# Recognizing the loops of a phosphoesterase

The surface that this binder covers on its target, a phosphoesterase, consists almost entirely of loops, where arginines lie among polar and hydrophobic side chains. The binder, a miniprotein of 90 residues, meets it with its third and fourth helices. All structures and outcomes here are computed predictions, with no affinity measurement behind them.

Target sequence: MSPAIRIGLISDTHNLVRPEALAALEGCAQIIHAGDICRPAVLDALAELAPLTVVRGNNDSGPRIDELPESTTLTVGGATIFVVHDIADVPRDLAGIDVVVTGHSHKPLVERRGDVLFVNPGSAGPRRFTLPVTLGVLTIGGGKIDARIVPLLD

Starting binder sequence: SLKYLKKVLENVDILMYKLKNDFKISDEDFENAKKEIKDKLIEEAPDAFEEQYSILNETMLKYKISKDAISKALDMFDKMEFEYIEKEEQ

Folding the sequences together gives this model.
């Protein structure tokens, strides 16, 4: 029996390297950033914690950022994860995909649509409107794929 | 610093000018929102970008600026801060 794998899900950081987010991501086997980084220093801070997968958001441009993909797929713990910033850009055909990770809306979401788990970790950046400030944790193990939303402020 | 505060105030003037038509509020409310944002920035003189961001977010919500326009304003504010930081690091 393999131990469960914890994957940090963070998005829409909008230049902010938030200490609460770094603390919540400690011990994750990998980190996924779903876009709207904006400042490369955010990536540097996250990469110190764990291997980092990143996609570009709609506000992401400039040196180092232009080279990042708009979407990506990775496999961890036998789960296939598709990452794209805007849920509107998720392909119609999700054959072979276990998890879809998105951002953009700043609205945390964990929802099963058929056999696929959809996760938006919300925004770990400055609070927008009255939305919560959050990240997510994806857990893979024991034949299960689960996600939870972690509040960063209060 | 005073130099940084002046830049933040200038950035607010620019973004509000560019997005005036997106705000969909009266000219009077627009000028009042802009004045309130700038007054709060001057009075509180926040060192942290997140506190400046909060002033914009909360004041624009108070004046019932649409969420779409607030998002555009905040995204523009993010970019202006990033551009400022890059220049200061050179």
């Amino acid at each position: 029996m393999s131990p469960a794998i914890r994957i940090g899900l963070i998005s829409d950081t909008h230049n902010l390297v938030r200490p609460e987010a770094l603390a919540a991501l400690e011990g994750c086997a990998q980190i996924i950033h779903a876009g709207d980084i904006c400042r490369p220093a955010v990536l540097d801070a996250l990469a110190e914690l764990a291997p980092l997968t990143v996609v570009r958001g709609n506000n992401d441009s400039g040196p180092r950022i232009d080279e990042l993909p708009e979407s990506t797929t990775l496999t961890v713990g036998g789960a296939t994860i598709f990452v794209v910033h805007d849920i509107a850009d998720v392909p119609r055909d999700l054959a072979g995909i276990d998890v879809v990770v998105t951002g953009h809306s700043h609205k945390p979401l964990v929802e099963r649509r058929g056999d696929v788990l959809f996760v938006n970790p919300g925004s770990a950046g400055p609070r927008r409107f009255t939305l919560p400030v959050t990240l997510g944790v994806l857990t893979i193990g024991g034949g299960k794929i689960d996600a939870r939303i972690v509040p960063l402020l209060d | 610093s005073l130099k940084y505060l002046k830049k933040v105030l200038e950035n607010v003037d620019i973004l509000m000018y560019k997005l005036k038509n997106d705000f969909k509020i009266s000219d009077e409310d627009f000028e009042n929102a802009k004045k309130e944002i700038k007054d709060k920035l001057i009075e509180e003189a926040p060192d942290a970008f997140e506190e400046q961001y909060s002033i914009l977010n909360e004041t624009m919500l108070k004046y019932k600026i649409s969420k779409d326009a607030i998002s555009k304003a905040l995204d523009m504010f993010d970019k202006m801060e990033f551009e400022y930081i890059e220049k200061e690091e050179q």

At the outset, helix 3 lies along the target loop from Pro126 to Phe129 and reaches target Arg18. Helix 4 also holds target Arg128 and Phe129, and extends past His14, Asn15 and Asn59 to Arg39 and Pro40. Each variant is built on, and compared with, the best design so far, called the baseline.

## Around the Pro126–Phe129 loop

Against the baseline, Ser54Asn is predicted to leave binding about the same. Binder Ser54, on helix 3, has no steady target contact, and asparagine only grazes target Pro126 and Arg127, apparently too lightly to matter. Serine stays.

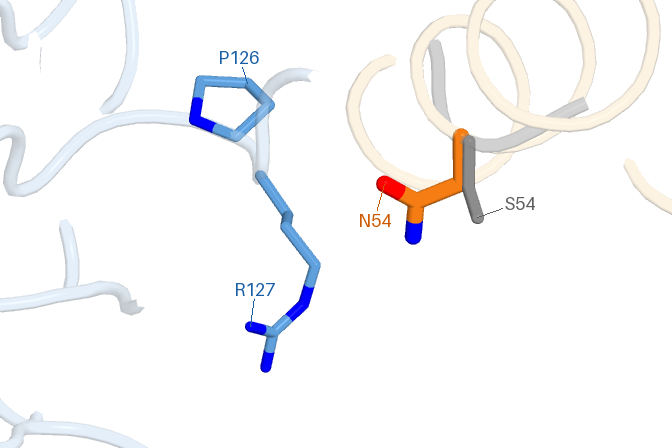
Ser54Asn beside target Pro126 and Arg127, with the old side chain in gray, the new one in orange and target residues in blue. Dashes in these pictures mark polar contacts in a single prediction; some don't hold up in repeat predictions, and the text doesn't count them.

With Glu50Trp, Asp75His and Asp78Thr together, predicted binding deteriorates sharply. In the baseline, Glu50 on helix 3 forms a salt bridge with target Arg18. On helix 4, Asp75 and Asp78 both pair with target Arg128, while hydrogen bonds link Asp75 to target Asn59 and Asp78 to target His14 and Asn15. The variant has no reliable modelled placement and is dropped. Stripping acids from a face that meets arginines is a plausible cause, though no single mutation can be blamed.

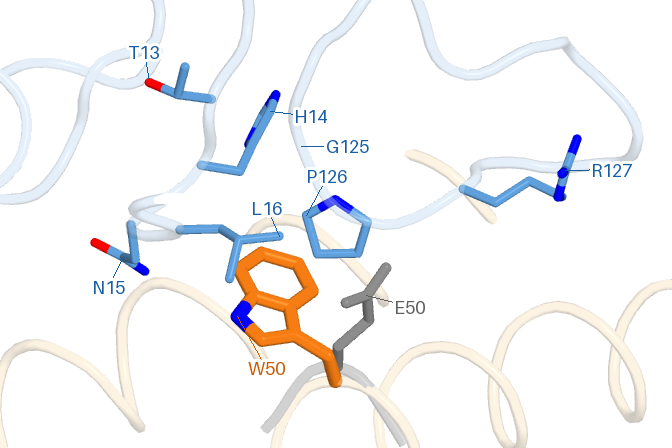
Glu50Trp, laid onto the baseline's pose, near target His14, Asn15, Leu16 and Pro126.

Ser71Ile probably makes no real difference to modelled affinity. Binder Ser71, on helix 4, brushes target Arg128 and Phe129, whereas isoleucine rests against the Phe129 ring. The added hydrophobic contact brings no evident benefit, and the mutation is not kept.

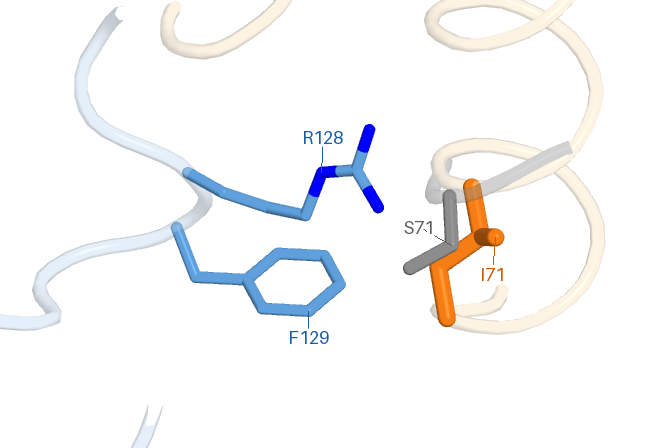
Ser71Ile next to target Arg128 and Phe129.

The combination of Leu61Glu, Ile70Ser and Phe82Tyr is predicted to make a far poorer binder. Binder Leu61 and Ile70 flank target Phe129 from helices 3 and 4, while Phe82, farther along helix 4, lies against target Arg39 and Pro40. The variant cannot be positioned with confidence and is set aside. A charge and a small polar group probably make poor neighbours for the Phe129 ring, but their effects cannot be separated from that of the tyrosine.

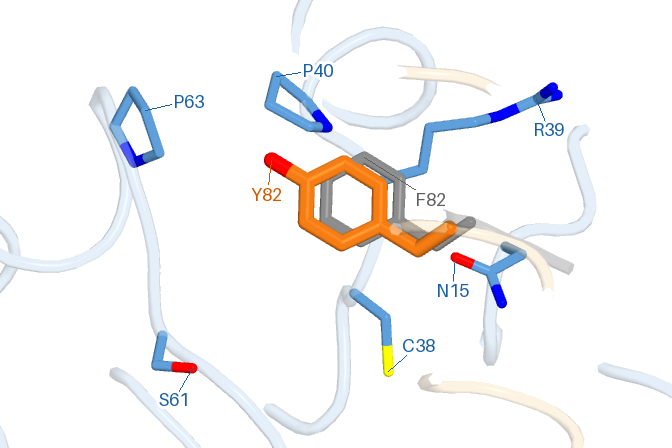
Phe82Tyr with nearby target residues, including Cys38, Arg39 and Pro40.

## Along helix 3

With Glu58Asp, computed binding holds steady. Neither acid makes a lasting target contact, so shortening the side chain while preserving its charge presumably changes little. The baseline keeps Glu58.

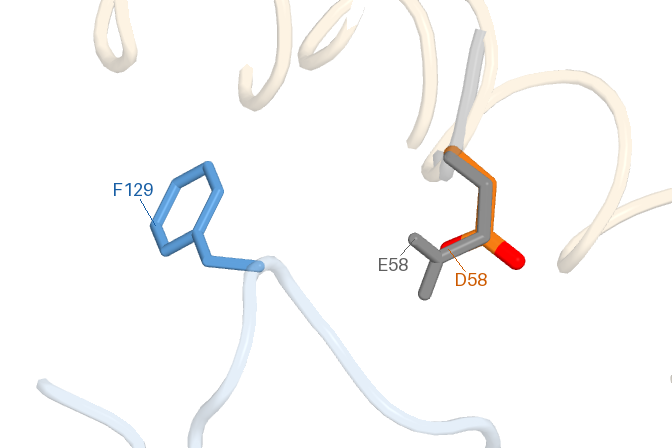
Glu58Asp shown with target Phe129.

Glu50His probably brings a loss in predicted affinity. Histidine preserves the packing against target Pro126 and adds contact with Leu16, but gives up the salt bridge to Arg18. The new packing seems not to repay the lost charge pair, and Glu50 stays.

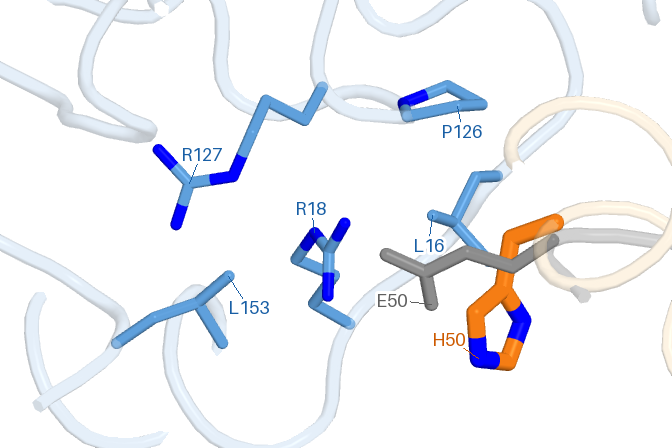
Glu50His among target Leu16, Arg18 and Pro126.

Phe49Tyr is predicted to make a better binder. Binder Phe49 only skims target His14 and Pro126, and tyrosine adds an equally light touch on Asn15. Its hydroxyl may suit this polar edge, although such faint contacts do not fully explain the gain. Tyr49 enters the baseline.

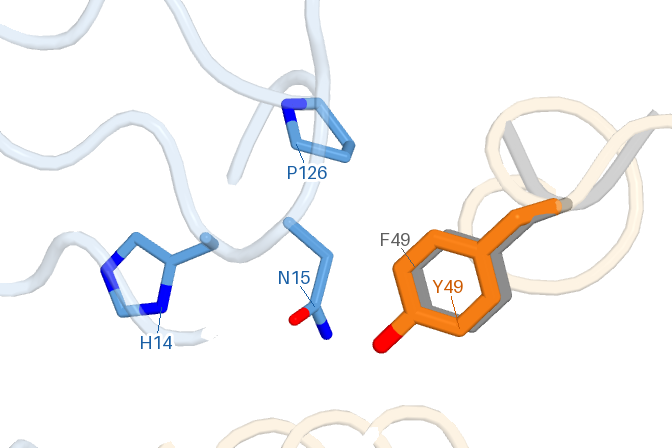
Phe49Tyr near target His14, Asn15 and Pro126.

## Polar contacts around the arginines

With Asn57Val, Asp75Gly and Glu81Arg, modelled binding falls far below the baseline. Binder Asn57, on helix 3, lies against target Arg128 and Phe129 and hydrogen-bonds to the Phe129 backbone. On helix 4, Asp75 engages target Asn59 and Arg128, and Glu81 just reaches target Asn15. No dependable pose emerges, and the variant is discarded. Valine and glycine cannot supply the same polar interactions, and an added arginine may be unwelcome on this surface, but the individual costs are unknown.

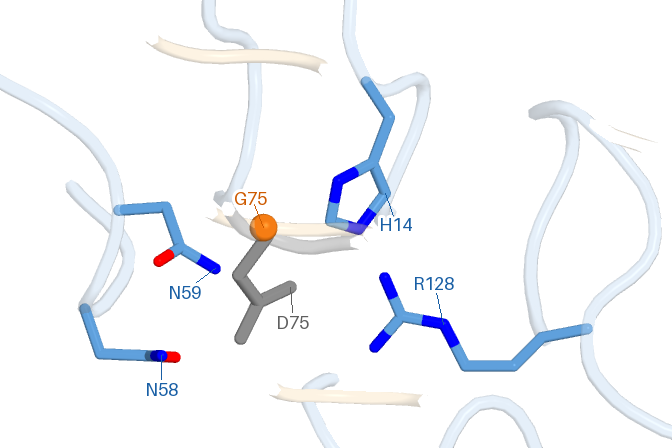
Asp75Gly, laid onto the baseline's pose, with target His14, Asn58, Asn59 and Arg128.

Ser54Asn, now in the presence of Tyr49, probably leaves predicted affinity where it was. Asparagine lightly touches target Arg127, where serine had no stable contact. Elsewhere, binder Asn57 gains a hydrogen bond to the Arg127 backbone, while binder Asp78 loses its salt bridge to target Arg128. These shifts may offset each other, and the baseline is unchanged.

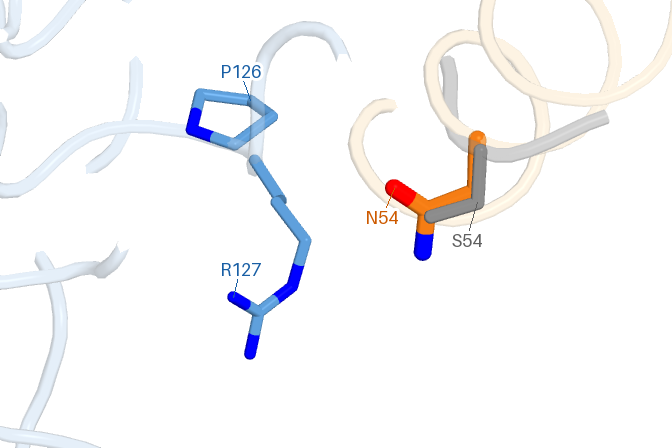
Ser54Asn alongside target Pro126 and Arg127.

Glu50Gln is predicted to make a poorer binder. Glutamine settles against target Leu16, losing both the Arg18 salt bridge and the Pro126 packing. Because it is close to glutamate in size but uncharged, this result and the histidine variant together suggest that position 50 depends on its negative charge. Glu50 is retained.

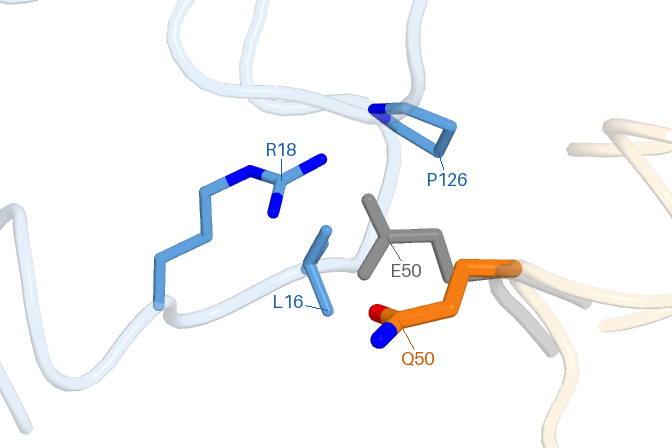
Glu50Gln with target Leu16, Arg18 and Pro126.

With Ser71Asp, expected binding stays level with the baseline. Aspartate turns serine's glancing contacts into a salt bridge with target Arg128 and packing against Phe129. That arginine already pairs with binder Asp75 and Asp78, so another acid may add little. The mutation is not adopted here.

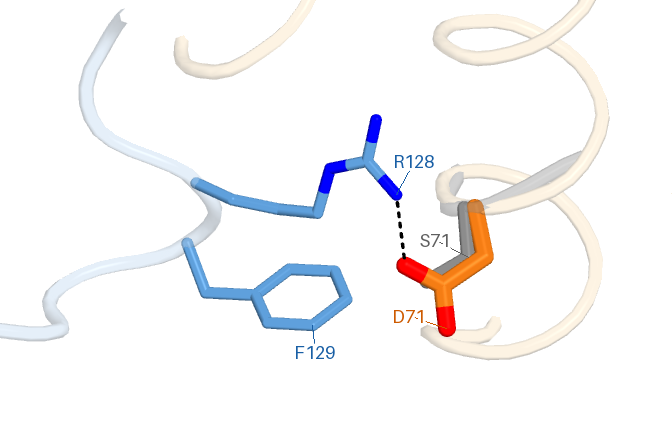
Ser71Asp beside target Arg128 and Phe129.

## The Pro126 contact and its surroundings

Tyr53Leu, Ile70Ser and Ile85Val together probably cause a large loss in computed affinity. Binder Tyr53, on helix 3, covers target Pro126 and hydrogen-bonds to Arg128. On helix 4, Ile70 meets target Phe129 and Ile85 meets target Arg39. The variant's placement is uncertain, and it is rejected. Each replacement is smaller, so lost packing is a reasonable explanation. Ile70Ser also occurs in an earlier combination that fares badly, which makes it a suspect without isolating it.

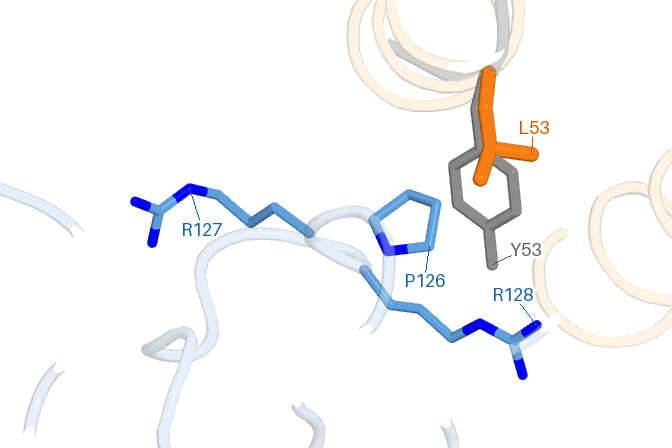
Tyr53Leu, laid onto the baseline's pose, by target Pro126, Arg127 and Arg128.

Tyr53His is predicted to yield a better binder. Histidine keeps a flat ring against target Pro126 but lacks tyrosine's hydrogen bond to Arg128. Meanwhile binder Tyr49, one helical turn away, gains hydrogen bonds to target Asn15 and the His14 backbone. The smaller ring may let its neighbour settle into a better position. His53 joins Tyr49 in the baseline.

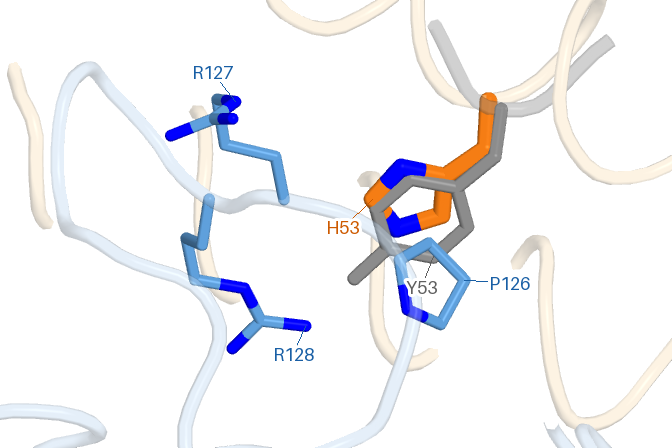
Tyr53His facing target Pro126, Arg127 and Arg128.

## From Phe129 across to His14

With Lys67Arg, predicted binding deteriorates. At this helix 4 position, both side chains are positively charged and both lie against target Phe129, so the contacts do not explain the loss. Lys67 stays.

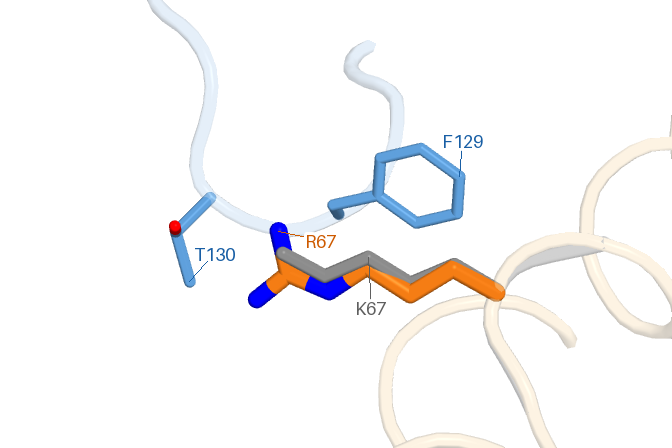
Lys67Arg near target Phe129 and Thr130.

Ser54Asn, Ser71Asp and Asp78Glu together probably bring a gain in modelled affinity. Binder Asn54 brushes target Arg127, unlike the serine before it, and Asp71 replaces faint contacts with an Arg128 salt bridge and Phe129 packing. Binder Glu78 preserves the aspartate's interactions with target His14, Asn15 and Arg128. Elsewhere, binder Asp75 releases target Asn59, and binder Phe82 loses a contact with target Cys38.

The first two mutations are neutral alone on earlier baselines, so glutamate's longer reach may contribute. It is never tested alone, however, and the credit belongs to the combination. All three are carried forward.

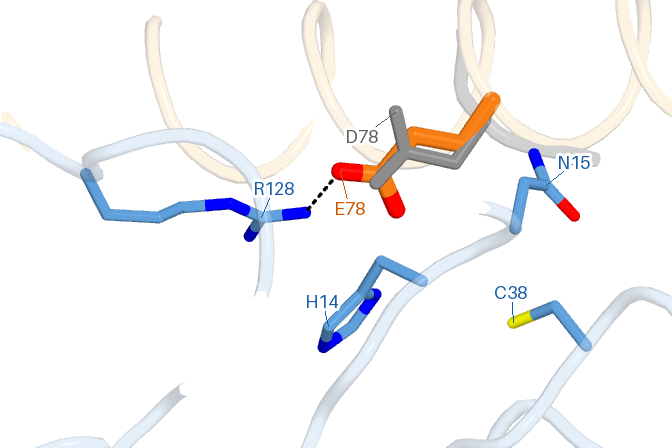
Asp78Glu among target His14, Asn15, Cys38 and Arg128.

## The whole interface

The best design carries Phe49Tyr, Tyr53His, Ser54Asn, Ser71Asp and Asp78Glu. It is predicted to bind far better than the starting design, and its interface is modelled with confidence.

Final binder sequence: SLKYLKKVLENVDILMYKLKNDFKISDEDFENAKKEIKDKLIEEAPDAYEEQHNILNETMLKYKISKDAIDKALDMFEKMEFEYIEKEEQ

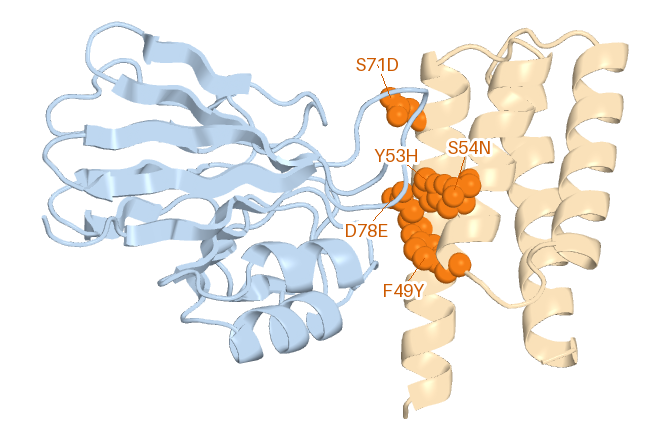
The whole final complex, with the target in pale blue, the binder in pale orange and side chains that differ from the start as orange spheres.

The predictions favor acids opposite the target's arginines. The clearest case is binder Glu50, paired with target Arg18. Binder Asp71, Asp75 and Glu78 gather around target Arg128, with Glu78 also engaging His14 and Asn15. Near target Pro126, the favored binder residues are rings with polar groups: a compact histidine at 53 and a tyrosine at 49 that can hydrogen-bond to the neighbouring loop.

The best model also surrounds target Phe129 with binder Leu61, Lys67 and Ile70, while Asn57 hydrogen-bonds to its backbone. Binder Leu74 rests on target Arg128, Phe82 covers target Arg39 and Pro40, and Glu89 pairs with Arg39, although most of these positions are not probed singly.

The predictions argue against neutralizing position 50, placing arginine at 67, or removing several polar or hydrophobic contacts at once. An extra contact at 54 or 71 alone earns little. What they favor is a binder that keeps its charge pairs and hydrophobic packing while refining the fit around target His14, Asn15 and Pro126.